# Side-chain replacements in an antibody Fv against a Pseudomonas syringae group BON domain-containing protein

Target sequence: MGLDNLLVIRSKVDIQDIKRLIEEALARSSELDPTRIRICADGDQVKLEGTVHRWRERKAVEHIAWAVPGVKHVENHLLIT

Starting Fv, numbered sequentially along each chain: VH: EVKLVESGGGLVQPGGSLSLSCAASGFTFSDYYMTWVRQPPGKALEWLALILDEAEGGTTEYSASVKGRFTISRDNSQSILYLQMNALRAEDSATYYCTRLDKNTLSMEYWGQGTTLTVSS VL: DIQMTQSPASLSVSVGETVTITCRATKNNRFSLAWYQQKQGRSPQLLVYAADKLADGVPSRFSGSGSGTQFSLRINSLQSEDFGNYYCQHGDTDTITFGGGTKLEIK

A model of the two together, with the target as the first chain:
């Protein structure tokens, strides 16, 4: 029950924190429209979907996701419109 | 009809420089991302550099293998893509292709015929 | 960085057979997975983009598939003009990477 249960509980909370933390970071950016960006977190893996207007914005969203503690893998599926 | 024509290849000594060009026609050049890809004889394709469209300021990206030695640039008024190659090495010997990149799929539907660079001592 | 493993490196098959070429990537981004054919002495030609969409003019005997980190190009009922080299290509916001290639030879 001990340490293994604590790690499992922490991991589940960390998953919800990862999505929320990415969403909060996107909201702070003046150049990104967070309403056009969807974030799916599964464990330490993040998928980015939706749209941006520029190459550097697609790159910026990916870097924001990588900067969140606990993120180990990012799939970038954003489209430039 | 989209057309890309590379030129400027030749024989160069190690440490030398060479500039390649690619004449583009059949599309609005300034609206498209462009790349250079090379292929050493008998070997796989290798992406070298990317240049964005005019709306994004022509920003560039480079592979680690050529960063600092090669410079991609474009003249949107003449529809010409360039690759300046400095500090050339034997491993830079290849056929060089100009391609048009789809910004979302990163696919390269249009390729030139290629121009060949040989770097030999 | 994207690491690409393409297999097999070569295949020797007869006209009329069905072949499958595979490509494994260290990242899962199916929008940027493409397949190219290159015949001896020619420029590459796009066959498949976005993992499973055929480029214009490509015969329906070609198909792309895949998800996660593994992708395949299938050629049903191989024709004599299909012999040559095949490359997968993947990319992300920083790099574009080609697979090592598959040489498809007549048996």
């Amino acid at each position: 029950m001990g340490l293994d249960n604590l790690l499992v509980i922490r991991s589940k909370v960390d998953i919800q924190d990862i999505k929320r933390l990415i969403e909060e970071a996107l909201a702070r950016s003046s150049e990104l429209d967070p309403t056009r960006i969807r974030i799916c977190a599964d464990g330490d893996q993040v998928k980015l979907e939706g749209t941006v207007h520029r190459w550097r914005e697609r790159k910026a969203v990916e870097h924001i996701a990588w900067a969140v503690p606990g993120v180990k893998h990012v799939e970038n599926h954003l489209l430039i419109t | 009809e989209v057309k890309l024509v590379e030129s400027g290849g030749g024989l160069v000594q190690p440490g030398g420089s060479l500039s390649l060009s690619c004449a583009a026609s059949g599309f609005t050049f300034s609206d498209y991302y462009m790349t250079w890809v090379r292929q050493p004889p008998g070997k796989a394709l290798e992406w070298l550099a990317l240049i964005l469209d005019e709306a994004e300021g022509g920003t560039t990206e480079y592979s680690a293998s050529v960063k600092g030695r090669f410079t991609i640039s474009r003249d949107n008024s003449q529809s010409i893509l360039y690759l300046q190659m400095n500090a050339l090495r034997a491993e830079d010997s290849a056929t060089y292709y100009c391609t048009r990149l789809d910004k979302n799929t990163l696919s390269m539907e249009y390729w030139g015929q290629g121009t060949t660079l040989t770097v030999s001592s | 960085d994207i690491q690409m493993t393409q297999s097999p490196a070569s295949l020797s098959v007869s006209v009329g057979e069905t072949v499958t070429i595979t490509c494994r990537a260290t990242k899962n981004n199916r929008f940027s997975l493409a397949w190219y054919q290159q015949k001896q002495g020619r420029s590459p030609q796009l066959l498949v983009y976005a993992a499973d969409k055929l480029a214009d003019g490509v015969p329906s005997r070609f198909s792309g598939s895949g998800s996660g980190t593994q992708f395949s190009l299938r050629i049903n009922s191989l024709q004599s003009e299909d012999f040559g080299n095949y490359y997968c290509q993947h990319g992300d916001t920083d790099t574009i990477t080609f697979g090592g290639g598959t040489k498809l030879e007549i048996k």

All structures and binding changes described here came from computer prediction, and none was measured.

## Light aspartate 92 to isoleucine and threonine 93 to tryptophan

Introduced together, light aspartate 92 to isoleucine and threonine 93 to tryptophan left predicted affinity about the same. Ile92 removed a negative charge beside target Glu62. Trp93 lost threonine's hydrogen bond to that glutamate and shifted its packing from target Arg58, Lys59 and Glu62 to Lys59, Glu62 and His63. Gains and losses may have cancelled, and the starting Fv remained the working design.

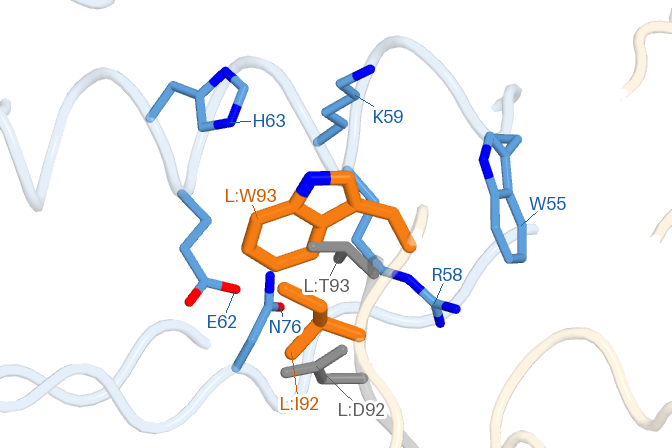
Light Ile92 and Trp93 near target Lys59, Glu62 and His63, with old side chains gray, new ones orange and target residues blue. Dashes in these pictures mark polar contacts in a single prediction; only those that persist from model to model count as bonds in the text.

## Heavy lysine 103 to tryptophan

Heavy lysine 103 to tryptophan was expected to weaken binding sharply. In CDR-H3, Lys103 had packed against target Ile80 while its backbone hydrogen-bonded to target Arg58. The mutant could not be placed reliably, so poor accommodation of the rigid ring was only a guess.

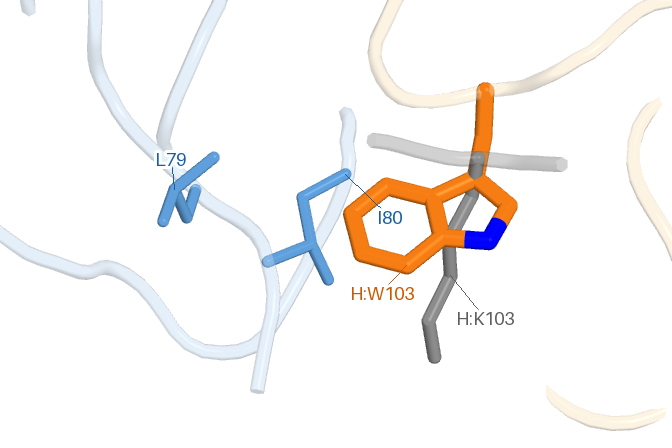
Heavy lysine 103 to tryptophan, with target Leu79 and Ile80.

## Heavy glutamate 56 to isoleucine

With heavy glutamate 56 changed to isoleucine, predicted binding became much weaker. This CDR-H2 glutamate had lain against target Arg54 and Trp55 and hydrogen-bonded to the Trp55 backbone. No dependable complex emerged, but a hydrocarbon side chain could not have supplied that bond.

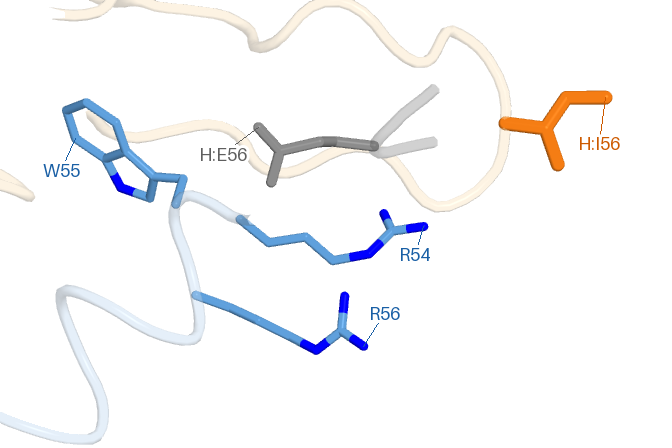
Heavy glutamate 56 to isoleucine, overlaid on the earlier pose near target Arg54 and Trp55.

## Heavy asparagine 104 to glutamate

In the heavy asparagine 104 to glutamate mutant, the modelled interaction was greatly weakened. Asn104 had hydrogen-bonded to target Arg58 and the Ile80 backbone while touching Leu79. The mutant's position was uncertain. Glutamate might seem a natural partner for arginine, but it is longer and lacks the amide's hydrogen-bond donor, either of which could have mattered.

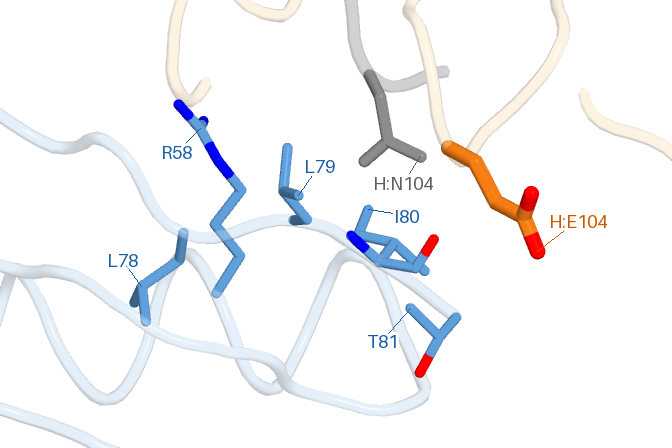
Heavy asparagine 104 to glutamate, with target Arg58, Leu79 and Ile80.

## Heavy lysine 103 to glutamate

By the model's reckoning, the heavy lysine 103 to glutamate mutant was a weaker binder than the working design. It kept both the backbone bond to target Arg58 and the packing on Ile80, so contacts did not explain the loss. Charge reversal may have contributed.

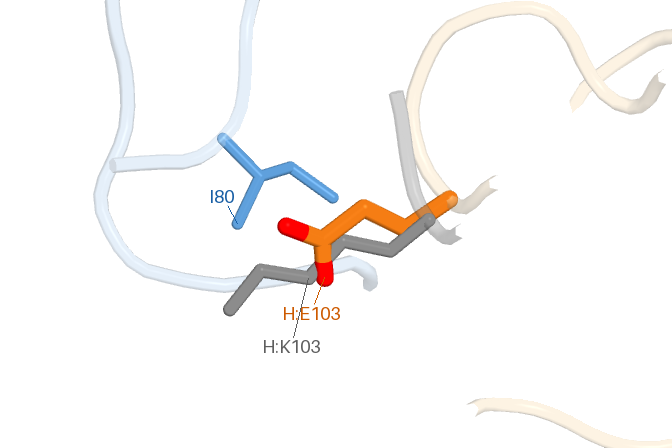
Heavy lysine 103 to glutamate, beside target Ile80.

## Light lysine 27 to tyrosine and phenylalanine 31 to isoleucine

Light lysine 27 to tyrosine with phenylalanine 31 to isoleucine gave an essentially conserved predicted affinity. In CDR-L1, Lys27 had only grazed the target, whereas Tyr27 hydrogen-bonded to target Glu62 and the Val74 backbone. Ile31 gave up phenylalanine's packing on target His77 and Leu79. The new bonds perhaps offset that loss, and neither replacement was kept.

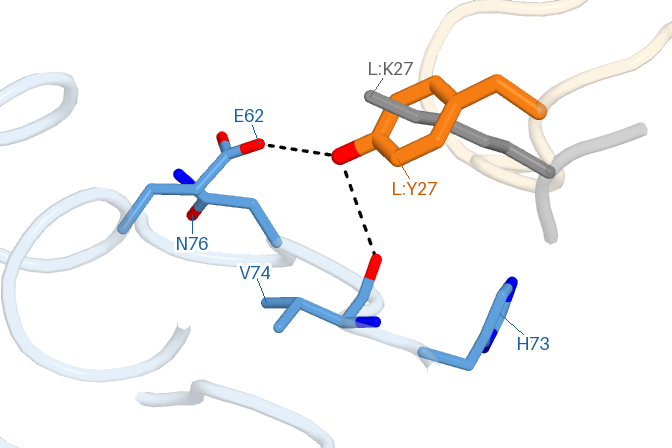
Light lysine 27 to tyrosine, with target Glu62 and Val74.

## Heavy asparagine 104 to tyrosine and light asparagine 28 to tryptophan

Heavy asparagine 104 to tyrosine plus light asparagine 28 to tryptophan was expected to weaken binding severely. Large rings replaced two small amides, the heavy one bridging target Arg58 and Ile80, the light one bonding to target Glu75. With no trustworthy pose and two changes at once, the loss could not be apportioned.

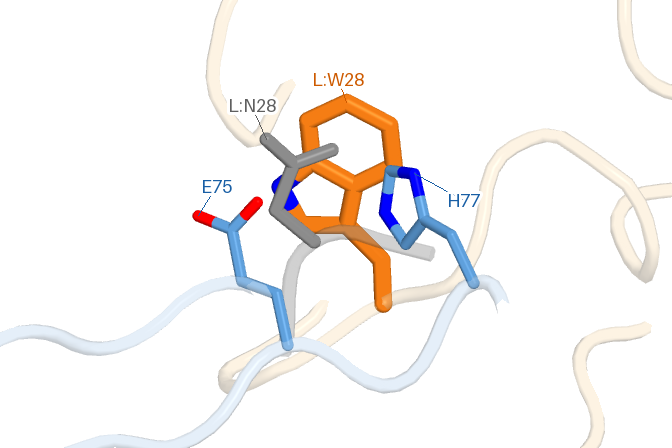
Light asparagine 28 to tryptophan, overlaid on the earlier pose near target Glu75 and His77.

## Heavy lysine 103 to isoleucine

Changing heavy lysine 103 to isoleucine made predicted binding weaker. Packing on target Ile80 survived, but the backbone bond to Arg58 disappeared, and a new bond from heavy Thr59 to target Arg56 did not compensate. With aromatic, acidic and branched replacements all faring worse, the site seemed to favor lysine's positive charge, its flexibility, or both.

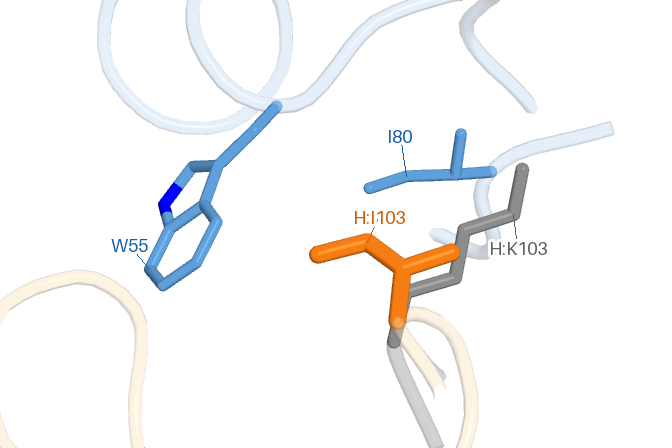
Heavy lysine 103 to isoleucine, with target Trp55 and Ile80.

## Heavy serine 107 to alanine and light aspartate 92 to threonine

In the mutant combining heavy serine 107 to alanine with light aspartate 92 to threonine, the computed interaction was strengthened. Heavy position 107 made no stable contact before or after. Light Thr92 merely brushed the target but removed the like charge beside target Glu62. Its neighbor, light Thr93, gained packing on target Trp55 and a backbone bond to Lys59. At target Glu75, light Arg30 gained packing while light Asn28 lost its bond.

Relief of repulsion was plausible, but neither replacement was tested alone, and removing the same charge alongside light Trp93 had brought no net gain. Both were carried into the working design.

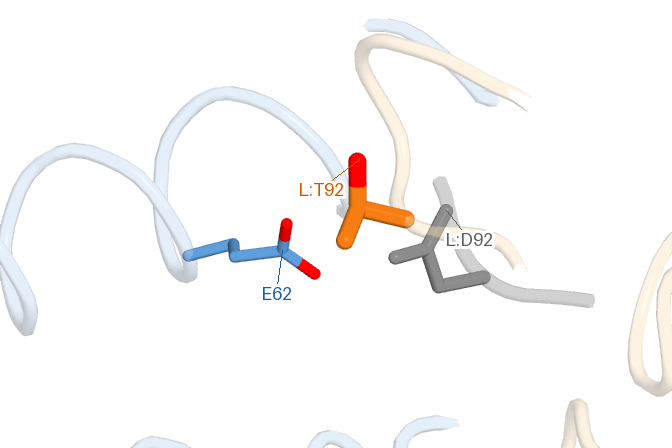
Light aspartate 92 to threonine, beside target Glu62.

## Heavy glutamate 56 to aspartate

The model judged the heavy glutamate 56 to aspartate mutant a weaker binder than the new working design. One methylene shorter, aspartate hardly reached target Arg54 and Trp55 and lost the bond to the Trp55 backbone. Taken with the isoleucine result, this suggested that the position needed both reach and a polar tip.

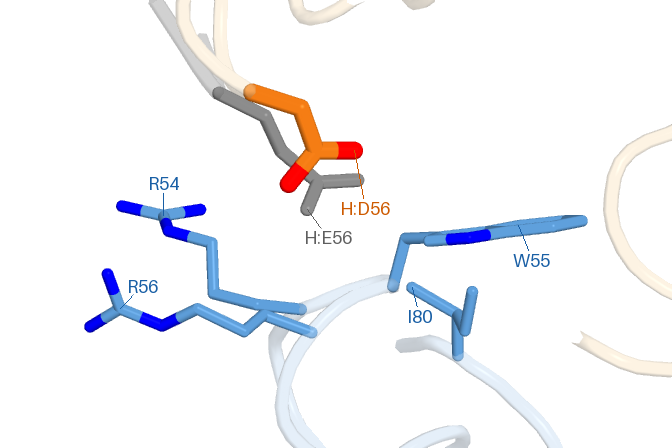
Heavy glutamate 56 to aspartate, with target Arg54 and Trp55.

## Light asparagine 29 to glutamate

Introducing light asparagine 29 to glutamate left predicted affinity roughly unchanged. Asn29 had touched target Asn76 and bonded to its backbone. Glu29 instead lay against target Trp66, which light Lys27 no longer contacted, and brought its charge near target Glu62. The loop apparently tolerated different contacts, but the replacement was not retained.

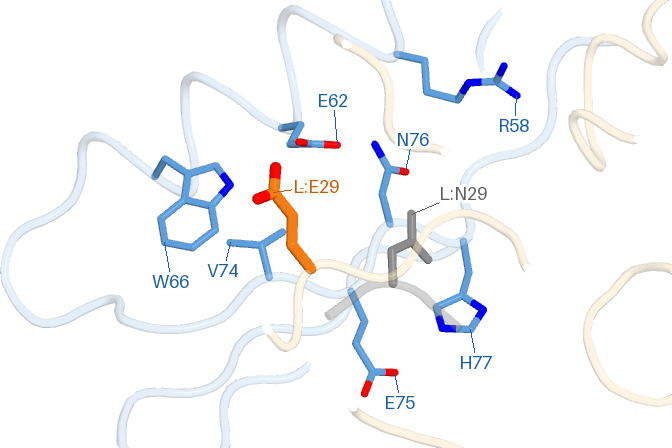
Light asparagine 29 to glutamate, with target Glu62, Trp66 and Asn76.

## Heavy tyrosine 33 to tryptophan

Heavy tyrosine 33 to tryptophan was expected to reduce binding. The larger CDR-H1 ring kept tyrosine's contact with target Trp55 and reached Ile80 too. However, heavy Leu50 lost its packing on Trp55, and light Thr93 lost its backbone bonds to target Lys59 and Glu62. The added bulk probably disturbed the surrounding fit.

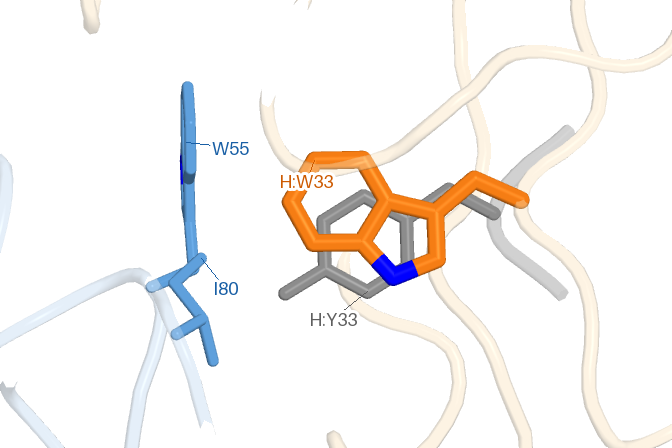
Heavy tyrosine 33 to tryptophan, with target Trp55 and Ile80.

## Heavy asparagine 104 to histidine and light phenylalanine 31 to proline

Adding heavy asparagine 104 to histidine and light phenylalanine 31 to proline made predicted binding far weaker, with no reliable placement. Both original residues had touched target Leu79, and heavy Asn104 had also bonded to the target Ile80 backbone. Proline could have distorted CDR-L1, so histidine alone could not be blamed, although every mutant lacking heavy Asn104 had fared very poorly.

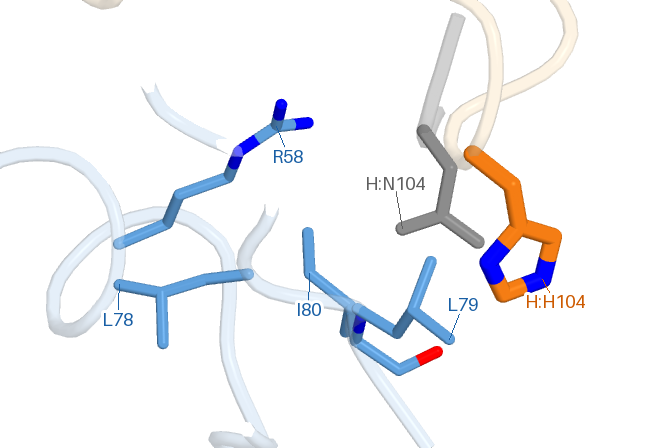
Heavy asparagine 104 to histidine, overlaid on the earlier pose near target Arg58, Leu79 and Ile80.

## Heavy tyrosine 33 to valine

In the heavy tyrosine 33 to valine mutant, the modelled interaction was largely preserved. Valine made no lasting target contact, and light Thr93 also left target Trp55, but heavy Lys103 now packed against it. This position seemed to tolerate lost bulk better than added bulk. The working design kept tyrosine.

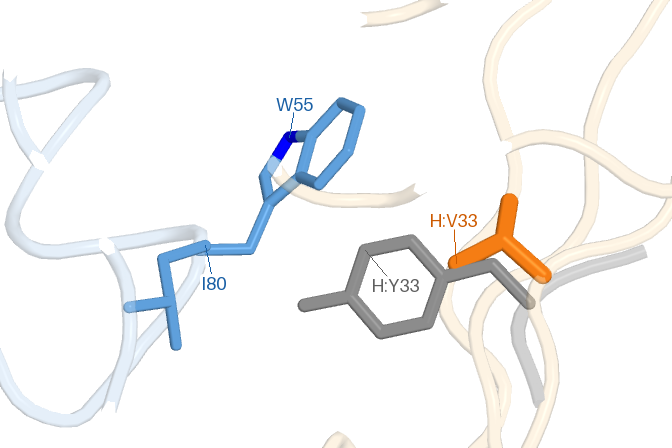
Heavy tyrosine 33 to valine, with target Trp55 and Ile80.

## Heavy leucine 101 to isoleucine

By the model's reckoning, the heavy leucine 101 to isoleucine mutant bound more tightly than the working design. Neither side chain made steady contact with the target, so the interface offered no explanation. Branching nearer the backbone may have steadied CDR-H3, which carries heavy Lys103 and Asn104. The replacement was carried forward.

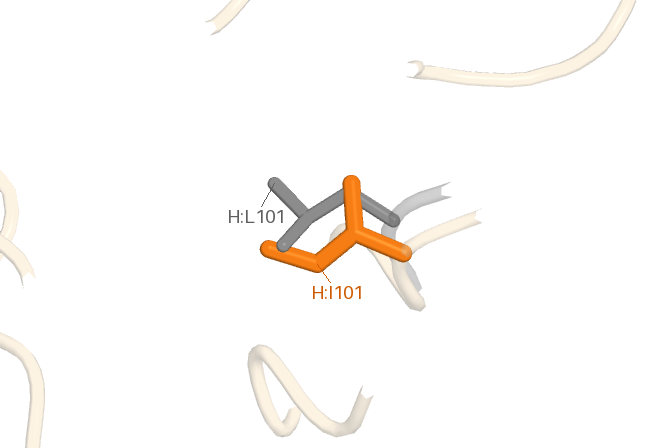
Heavy leucine 101 to isoleucine, with no target residue close enough to draw.

## Light serine 32 to alanine and threonine 93 to valine

Together, light serine 32 to alanine and threonine 93 to valine compromised predicted affinity. Position 32 stayed clear of the target. Val93 still packed on target Arg58, Lys59 and Glu62, but lost the Trp55 contact, the side-chain bond to Glu62 and the backbone bonds to Lys59 and Glu62. Valine resembles threonine without its hydroxyl, making that group a likely factor. Still, Ala32 could have contributed, and Trp93 had been tolerated alongside light Ile92.

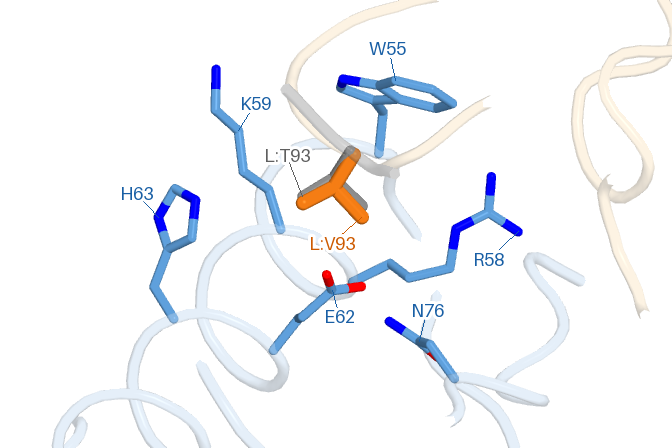
Light threonine 93 to valine, with target Trp55, Arg58, Lys59 and Glu62.

## The resulting design

The best design combined heavy leucine 101 to isoleucine, heavy serine 107 to alanine and light aspartate 92 to threonine. Its predicted binding was far better than that of the starting Fv, with moderate confidence in the modelled interface.

Final sequence: VH: EVKLVESGGGLVQPGGSLSLSCAASGFTFSDYYMTWVRQPPGKALEWLALILDEAEGGTTEYSASVKGRFTISRDNSQSILYLQMNALRAEDSATYYCTRIDKNTLAMEYWGQGTTLTVSS VL: DIQMTQSPASLSVSVGETVTITCRATKNNRFSLAWYQQKQGRSPQLLVYAADKLADGVPSRFSGSGSGTQFSLRINSLQSEDFGNYYCQHGTTDTITFGGGTKLEIK

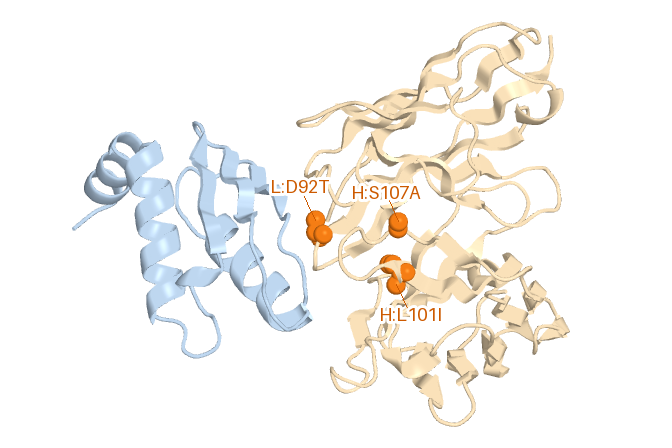
The final complex, with the target pale blue, the Fv pale orange and the replaced side chains as orange spheres.

## What the predictions favored against this target

The predictions favored surrounding the target's helical Trp55 with heavy Tyr33, Leu50, Leu52 and Leu106, plus a long, polar-tipped side chain at heavy 56, where glutamate reached the Trp55 backbone. Against target Arg58, Leu79 and Ile80, they favored flexible, basic lysine at heavy 103 and the small amide of asparagine at heavy 104.

Around target Glu62, the preferred arrangement was a small neutral residue at light 92 and hydrogen-bonding threonine at light 93, though both inferences rested on paired replacements. Heavy Glu61 and light Asp94 formed salt bridges with target Lys59, but were never varied. CDR-L1 accepted some changes along the target stretch from His73 to Leu79.

The changes to avoid were extra bulk at heavy 33, a shorter or nonpolar residue at heavy 56, and the replacements tried at heavy 103 and 104. Predicted gains came from modest changes just beside the main contacts, with those contacts left intact.